Designing a nanobody against a predicted flavin-nucleotide-binding protein

How does a binder grip a surface where acidic side chains surround a small hydrophobic patch? Covering the patch sheds water profitably, but burying a carboxylate without a partner is costly. This is the problem posed by our target, a predicted flavin-nucleotide-binding protein from Oceanospirillales.

Target sequence: MTDDVLPITPKTAFSRKRDRAGYDRRDIYSILDASVLCHVAFMFDGAPFVLPTAYCRYGDNLIVHGAVNGRLFQSLADGREASVCVTLLDGLVLSRRAFHHSMNYRSVVLFGQFEAIEDPDMKNEVLNALVDHIIPGRCSDDIIPNTRNELAATAVLAMPIVEASAKVRSGPPRDKEEDMDQPVWAGVVPMRTVYGMPEVDPETRSDVRLPDYLRHLTTGQ

Starting nanobody: EVQLLESGGGEVQPGGSLRLSCAASGFTISNSIMSWYRQAPGKQREWVSTIMLNGNTTYAESVKGRFTISRDNAKNTLYLQMSSLRAEDTAVYYCAKDLTLSAKALKRGNGAAYWGQGTLVTVKP

Folding the sequences together gives this model.
Amino acid sequence: MTDDVLPITPKTAFSRKRDRAGYDRRDIYSILDASVLCHVAFMFDGAPFVLPTAYCRYGDNLIVHGAVNGRLFQSLADGREASVCVTLLDGLVLSRRAFHHSMNYRSVVLFGQFEAIEDPDMKNEVLNALVDHIIPGRCSDDIIPNTRNELAATAVLAMPIVEASAKVRSGPPRDKEEDMDQPVWAGVVPMRTVYGMPEVDPETRSDVRLPDYLRHLTTGQ
Amino acid sequence: EVQLLESGGGEVQPGGSLRLSCAASGFTISNSIMSWYRQAPGKQREWVSTIMLNGNTTYAESVKGRFTISRDNAKNTLYLQMSSLRAEDTAVYYCAKDLTLSAKALKRGNGAAYWGQGTLVTVKP
């Protein structure tokens, strides 16, 4: 983990709620490592586009992938500016005053340009890292490796994590002293994503058991 | 603070061997793309070798088969084992922490975020 603080730039500076802002790589990376879905924003043919897609962090880069013949993914690698948003919703915050209702969340916005990974061995390593990010332990199982043709059909794009910010809210409602005696419930309704029970493909060989890495997803916490 | 400290340079006869070391601090070397670069007098800095997070290695064509990049994660140290040294290998060798996964950017030296101060290797007749 790189132990530095990213510079504040015109794109990453916040005008409001600056106490929620963070630029420490450790905090940014912890948020990026806690999710699997991002939203990529960019201009395409003069219009704003937002693409929801799976991602991972590989070293100091944010990674996305898609079909190589996709015009949108091809355009992202041409040096155009893009931004990436990752958001985790942690709870609803109920105040004694309507105006002070809020949410607890952790978000990162990253700005930069994507570059294509062309070397097949690098591409394969990064794609396997993406699989293990989504399902930890999966690449150590007996899955079939990527073929040369599959690698050629897949675009893998990397954006260096050098212009980014985190925005975080946690904790209870922040009511004014004058409102504290109001006889209404105030507090936090926590929200979290949980995994359901794995549903086996009925055509799975009868001698194949549920892997431990899937049990760990469903055991709570 | 990221710091990279190279050592192990010196004078060597053609056909000889040297091992360069790069002690890293302020980050975990196994979580980074690490490279060696070199710069001969009056020339541009050129890419030599890269090691990926999973340990996969790549080499410039001019050193393939003669140089081996490796790392010791417990010591947080990067190595370059050089053998069959030639006069054209004379250069200052730099350890780098790279940001990029682009092979083109690595080859041009455009990918490095942090550099060491370098260690001189001189191959003499």
């Amino acid at each position: 983990m790189t132990d530095d603080v990213l510079p504040i730039t015109p794109k990453t500076a916040f005008s409001r709620k600056r106490d929620r802002a963070g630029y420490d790589r450790r905090d940014i990376y912890s948020i990026l490592d806690a999710s699997v879905l991002c939203h990529v924003a960019f201009m395409f043919d003069g219009a704003p586009f937002v693409l929801p897609t799976a991602y991972c962090r590989y070293g100091d880069n944010l990674i996305v992938h898609g079909a190589v013949n996709g015009r949108l993914f091809q355009s992202l690698a041409d040096g155009r500016e893009a931004s990436v948003c990752v958001t985790l919703l942690d709870g609803l915050v109920l105040s004694r005053r309507a105006f002070h209702h809020s949410m607890n969340y952790r978000s990162v916005v990253l700005f930069g340009q994507f570059e294509a990974i062309e070397d097949p061995d690098m591409k394969n390593e990064v794609l396997n890292a993406l699989v293990d990010h989504i399902i930890p332990g999966r690449c150590s199982d007996d899955i079939i490796p990527n073929t040369r043709n599959e690698l050629a059909a897949t675009a893998v794009l990397a954006m260096p994590i050098v212009e980014a910010s985190a925005k975080v809210r946690s904790g209870p409602p922040r009511d004014k002293e004058e409102d504290m005696d109001q006889p209404v419930w105030a507090g936090v309704v926590p929200m979290r994503t949980v995994y359901g029970m794995p549903e086996v493909d009925p055509e799975t060989r009868s001698d194949v058991r549920l892997p431990d890495y899937l049990r760990h997803l469903t055991t709570g916490q | 603070e990221v710091q990279l400290l190279e050592s192990g340079g010196g004078e060597v006869q053609p056909g000889g061997s040297l091992r360069l070391s790069c002690a890293a601090s302020g980050f975990t070397i196994s979580n980074s793309i690490m490279s060696w670069y070199r710069q001969a007098p009056g020339k541009q800095r050129e890419w030599v070798s890269t090691i990926m997070l999973n340990g996969n290695t790549t080499y410039a064509e001019s050193v393939k088969g003669r140089f081996t990049i490796s790392r010791d994660n417990a010591k947080n140290t990067l190595y370059l084992q050089m053998s069959s040294l030639r006069a054209e290998d004379t250069a200052v060798y730099y350890c780098a922490k790279d940001l990029t996964l682009s092979a083109k950017a690595l080859k041009r030296g455009n990918g490095a975020a942090y550099w060491g101060q370098g260690t001189l290797v001189t191959v003499k007749p």

Numbering runs sequentially along each chain, without an antibody scheme. All structures and binding outcomes here are computed, and none is measured.

At the start, the nanobody's CDR2 loop meets target Y58 and a helix carrying M122 and E125. Its CDR3 loop pairs K97 with target D60 and rests L101 against target Y58, N61, I117 and M122. This design is our first running best, and a substitution is carried forward only if it improves predicted binding.

1. Does the candidate with L to V at position 53 outperform the running best? Prediction: no, it underperforms. In CDR2, L53 lies against target Y58 and G59, while its backbone hydrogen-bonds to Y58 and E125. The candidate cannot be placed reliably on the target, so its contacts are unknown. A shorter side chain that branches next to the backbone may disturb this arrangement.

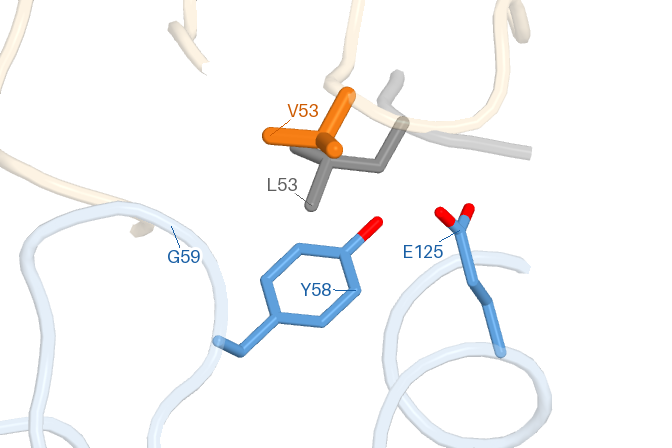
L to V at position 53 near target Y58, G59 and E125, with the old side chain gray, the new one orange and target residues blue. Each close-up shows one of several predicted models, with close polar atoms joined by dashes; a bond that most other predictions lack is treated as absent in the text.

2. Is it correct to say that N to R at position 56 improves on the running best? Prediction: incorrect; binding weakens. N56 in CDR2 only grazes target E125. Arginine might seem a natural partner for that acid, but no trustworthy complex emerges, so contacts cannot explain the loss.

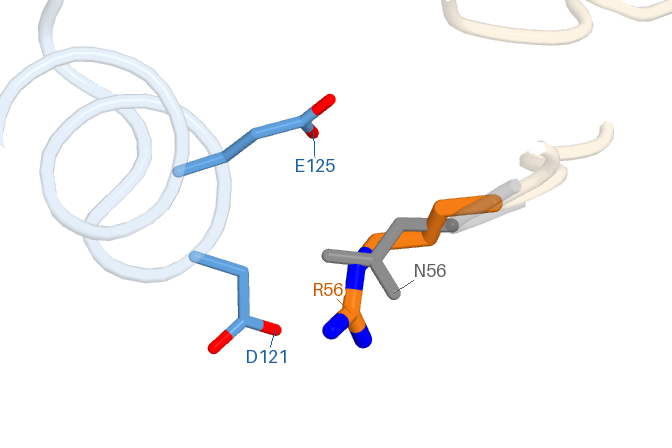
N to R at position 56, with target D121 and E125.

3. Does N to R at position 54 help, hurt or do neither? Prediction: it helps. In CDR2, N54 hydrogen-bonds to target E125 through both backbone and side chain. Arginine gives up the side-chain bond but keeps the backbone bond and the packing, then extends across target A129 to form a salt bridge with D132. Its reach and charge probably suit this acidic helix. R54 joins the running best.

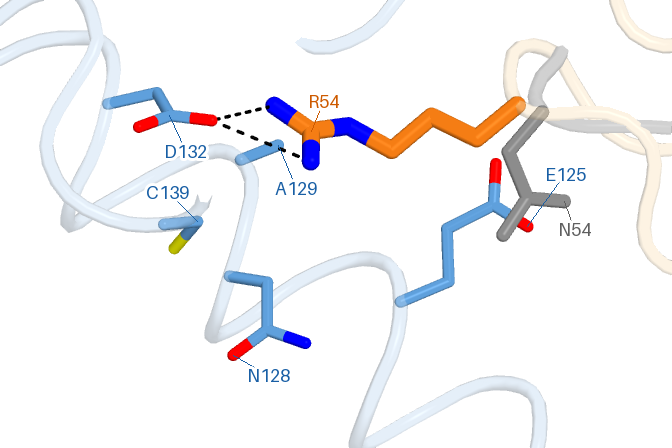
N to R at position 54, with target E125, N128, A129 and D132.

4. Is complex formation favoured or disfavoured by F to T at position 27? Prediction: strongly favoured. F27 in CDR1 merely brushes target M1 and T2, and threonine brushes only T2. Elsewhere, binder S102 gains a hydrogen bond to target E118, binder L101 reaches target V126, and binder N56 bonds to target E125 through its backbone instead of its side chain. The local contacts explain little; removing the ring may let the loops settle differently. T27 is carried forward.

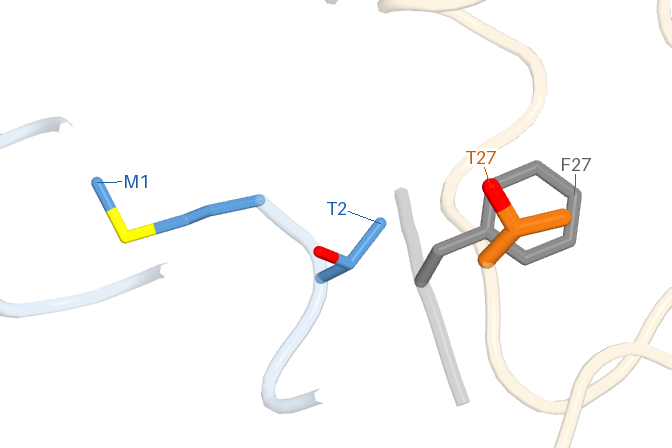
F to T at position 27, with target M1 and T2.

5. What is the verdict on L to V at position 99? Prediction: unfavourable, with much weaker binding. L99 in CDR3 leans on target D60 and makes a backbone hydrogen bond to N61. Valine keeps that bond but trades D60 for target P160, and binder S102 and A103 lose their hydrogen bonds to target E118. Leucine may hold the following stretch of loop in place.

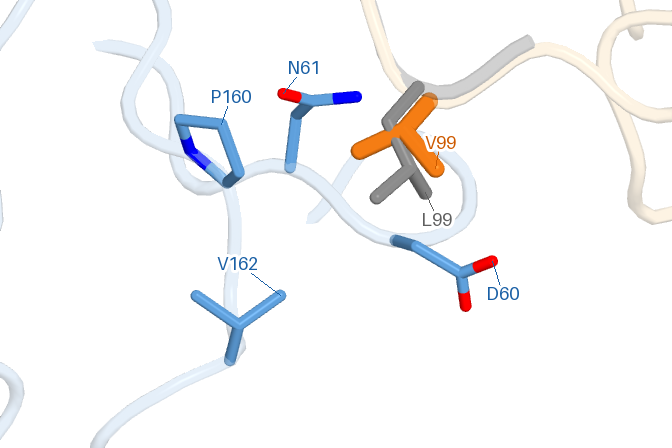
L to V at position 99, with target D60, N61, P160 and V162.

6. Does A to L at position 103 give a candidate that beats the running best? Prediction: yes, it binds better. This CDR3 position keeps its backbone hydrogen bond to target E118, and leucine adds contact with D119. Binder K104 and N56 gain packing against target E118 and E125 respectively, while binder L101 and L106 ease away from target M122. The added contacts apparently outweigh the losses. L103 joins T27 and R54 in the running best.

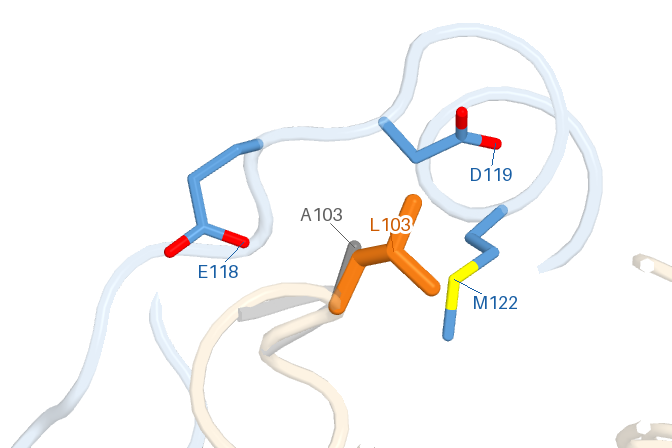
A to L at position 103, with target E118, D119 and M122.

7. Is it correct to say that T to V at position 58 strengthens binding? Prediction: incorrect; performance is on par. Threonine and valine at this CDR2 position both skim target D119 and M122. They have similar shapes, and the hydroxyl seems to contribute little at the rim of the interface. The binder keeps T58.

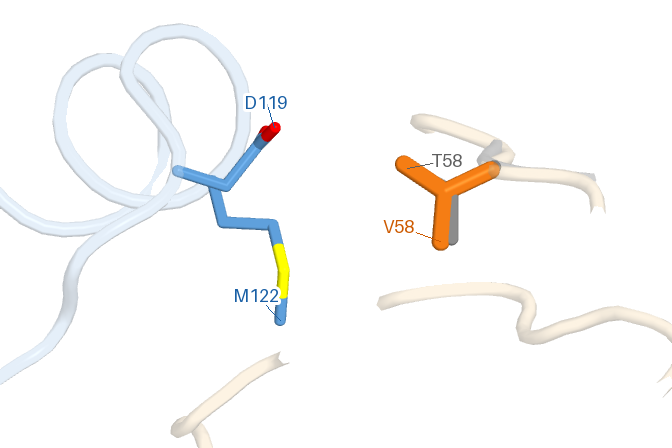
T to V at position 58, with target D119 and M122.

8. How would you rate S to N at position 102: helpful, harmful or neutral? Prediction: harmful. S102 in CDR3 sits against target E115 and hydrogen-bonds to E118. Asparagine retains only the E115 contact, and target E118 also loses its bond to binder L103 and its packing with binder K104. Although both residues are polar, the larger amide probably has an unsuitable geometry here.

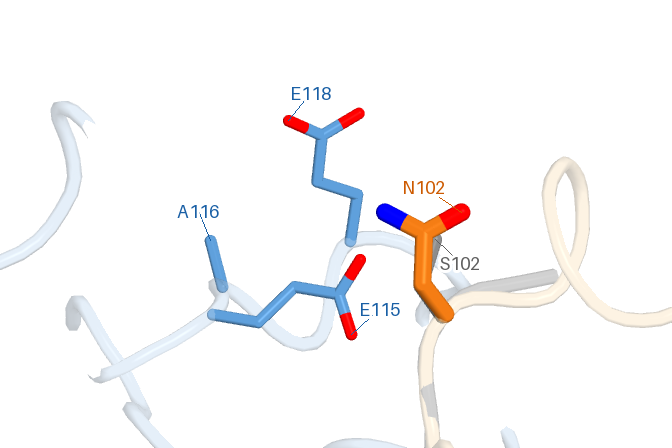
S to N at position 102, with target E115, A116 and E118.

9. Does M to L at position 52 favour or disfavour the complex? Prediction: neither; formation is essentially unaffected. M52 in CDR2 nestles against target Y58, M122 and E125. Leucine loses Y58 but holds the other two, suggesting that this particular tyrosine contact is dispensable. M52 stays.

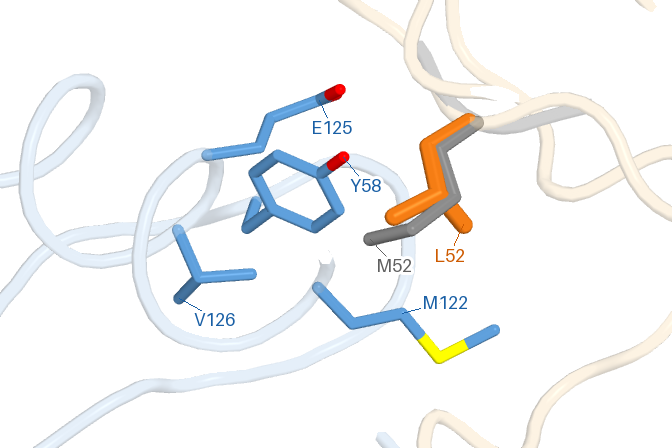
M to L at position 52, with target Y58, M122, E125 and V126.

10. What is the verdict on M to V at position 52? Prediction: unfavourable; binding falls sharply. Like leucine, valine keeps target M122 and E125 and loses Y58, so that loss alone cannot be the explanation. Here binder N56 also loses its packing against target D121 and E125 and its backbone bond to E125, though it gains a side-chain bond there. Valine's short, early-branching shape may unsettle CDR2.

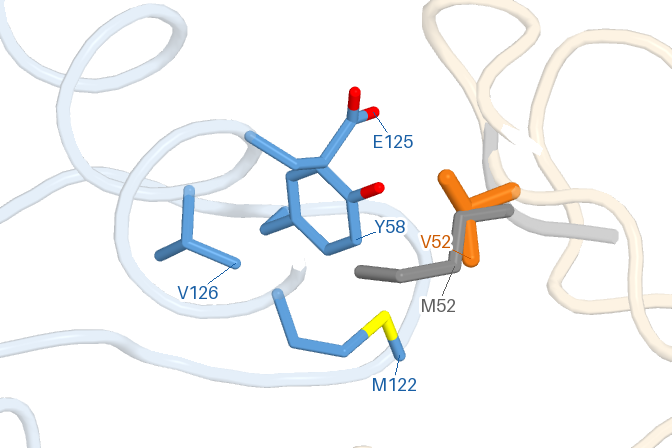
M to V at position 52, with target Y58, M122, E125 and V126.

11. Does the candidate with S to F at position 102 outperform the running best? Prediction: no, it falls far behind. The ring spreads over target E115, A116 and I117 but cannot make serine's hydrogen bond to E118. Binder T100 loses its bond to target E115, and binder N56 loses contacts with target D121 and E125. Together with the asparagine result, this suggests that a small hydroxyl is worth more here than extra surface.

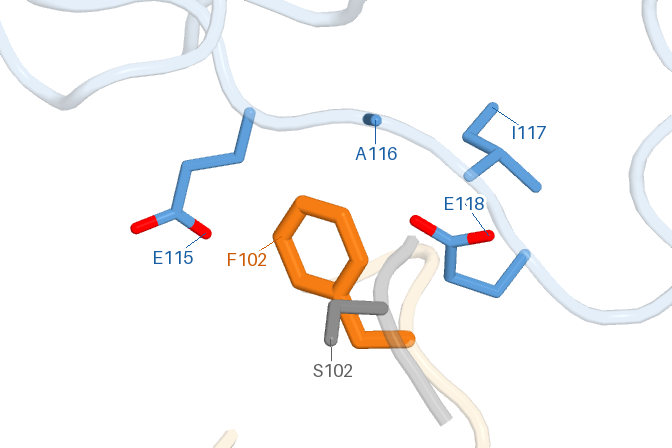
S to F at position 102, with target E115, A116, I117 and E118.

12. Is it correct to say that L to T at position 106 improves binding? Prediction: incorrect; binding is far weaker. L106 in CDR3 has only a glancing contact with target M122, and threonine makes no lasting contact at all. Binder N56 slips off target D121, and binder S102 off target E115. The direct contact hardly explains so large a loss, so leucine may be supporting the loop's own shape.

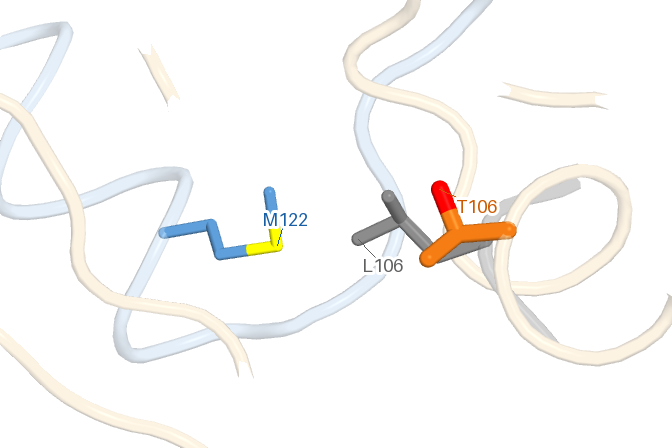
L to T at position 106, with target M122.

13. Does L to F at position 103 help, hurt or make no difference? Prediction: it hurts. Phenylalanine preserves leucine's contacts with target E118 and D119 and adds M122, which binder L106 also regains. Binder N56, however, loses target D121. The contacts give no clear reason, but the ring may be too bulky for both loops to sit well.

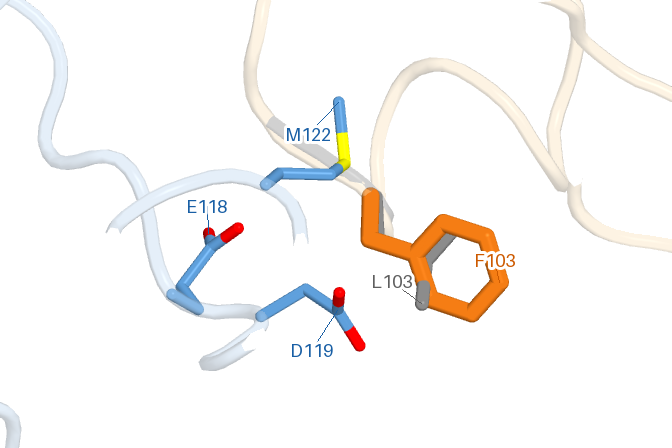
L to F at position 103, with target E118, D119 and M122.

14. Is complex formation favoured or disfavoured by T to I at position 27? Prediction: neither; it is about the same. In the running best, T27 has no persistent contact with the target, and isoleucine only grazes target M1. The earlier gain therefore probably reflects removal of the aromatic ring more than addition of a hydroxyl. T27 stays.

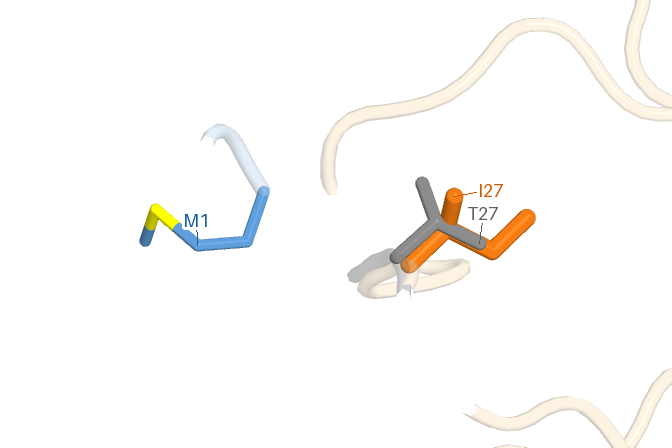
T to I at position 27, with target M1.

15. What is the verdict on L to P at position 99? Prediction: unfavourable, by a wide margin. The backbone bond to target N61 survives, but leucine's packing against D60 disappears. Binder S102 shifts its hydrogen bond from target E118 to E115, and binder T100 loses its own bond to E115. Proline and valine both give up the D60 packing and the serine's bond to E118, which suggests that leucine helps align CDR3.

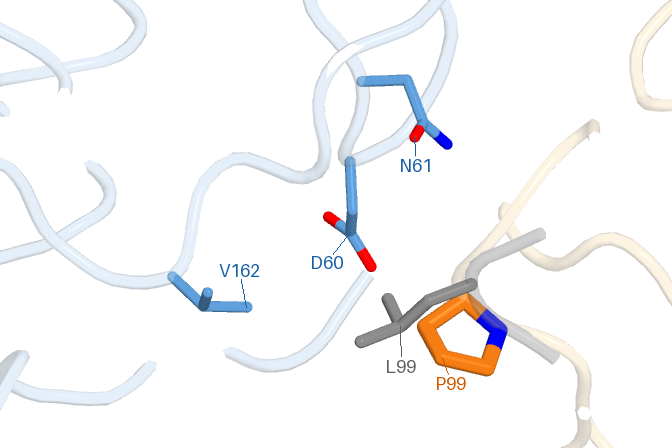
L to P at position 99, with target D60, N61 and V162.

The overall best is candidate 6, which combines F to T at position 27, N to R at position 54 and A to L at position 103. It is predicted to bind far better than the start, and its interface is modelled with confidence.

Final nanobody: EVQLLESGGGEVQPGGSLRLSCAASGTTISNSIMSWYRQAPGKQREWVSTIMLRGNTTYAESVKGRFTISRDNAKNTLYLQMSSLRAEDTAVYYCAKDLTLSLKALKRGNGAAYWGQGTLVTVKP

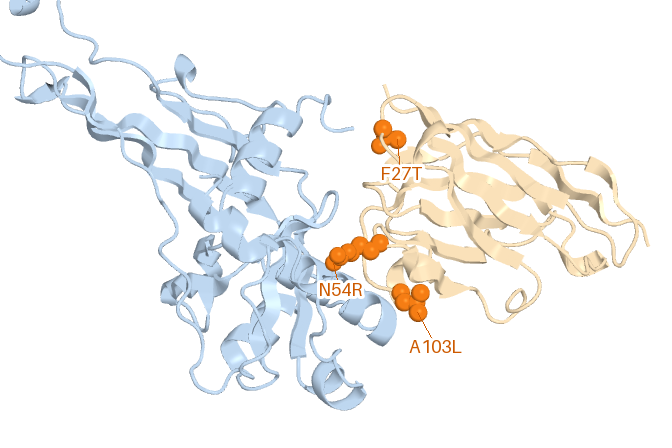
The final complex, with the target pale blue, the binder pale orange and side chains that differ from the start as orange spheres.

What, then, does this target want from a binder? In CDR2, the predictions favour methionine or leucine at 52, leucine at 53 against target Y58, and a long, positive side chain at 54 that reaches target D132. The binder's backbone at 53, 54 and 56 supplies hydrogen bonds to target E125.

In CDR3, binder K97 pairs with target D60 and binder L101 covers target Y58, I117 and A158, although neither position is tested by substitution. The predictions favour leucine at 99 against target D60, a small hydroxyl at 102 for target E118, and leucine at 103 beside target D119. Away from the main contacts, they favour leucine at 106 and threonine or isoleucine over phenylalanine at 27.

They disfavour valine at 52, 53 or 99, proline at 99, larger residues at 102, phenylalanine at 103, threonine at 106 and arginine at 56. On this acidic surface, added charge or bulk appears to help only where it fits and leaves the surrounding loops well seated.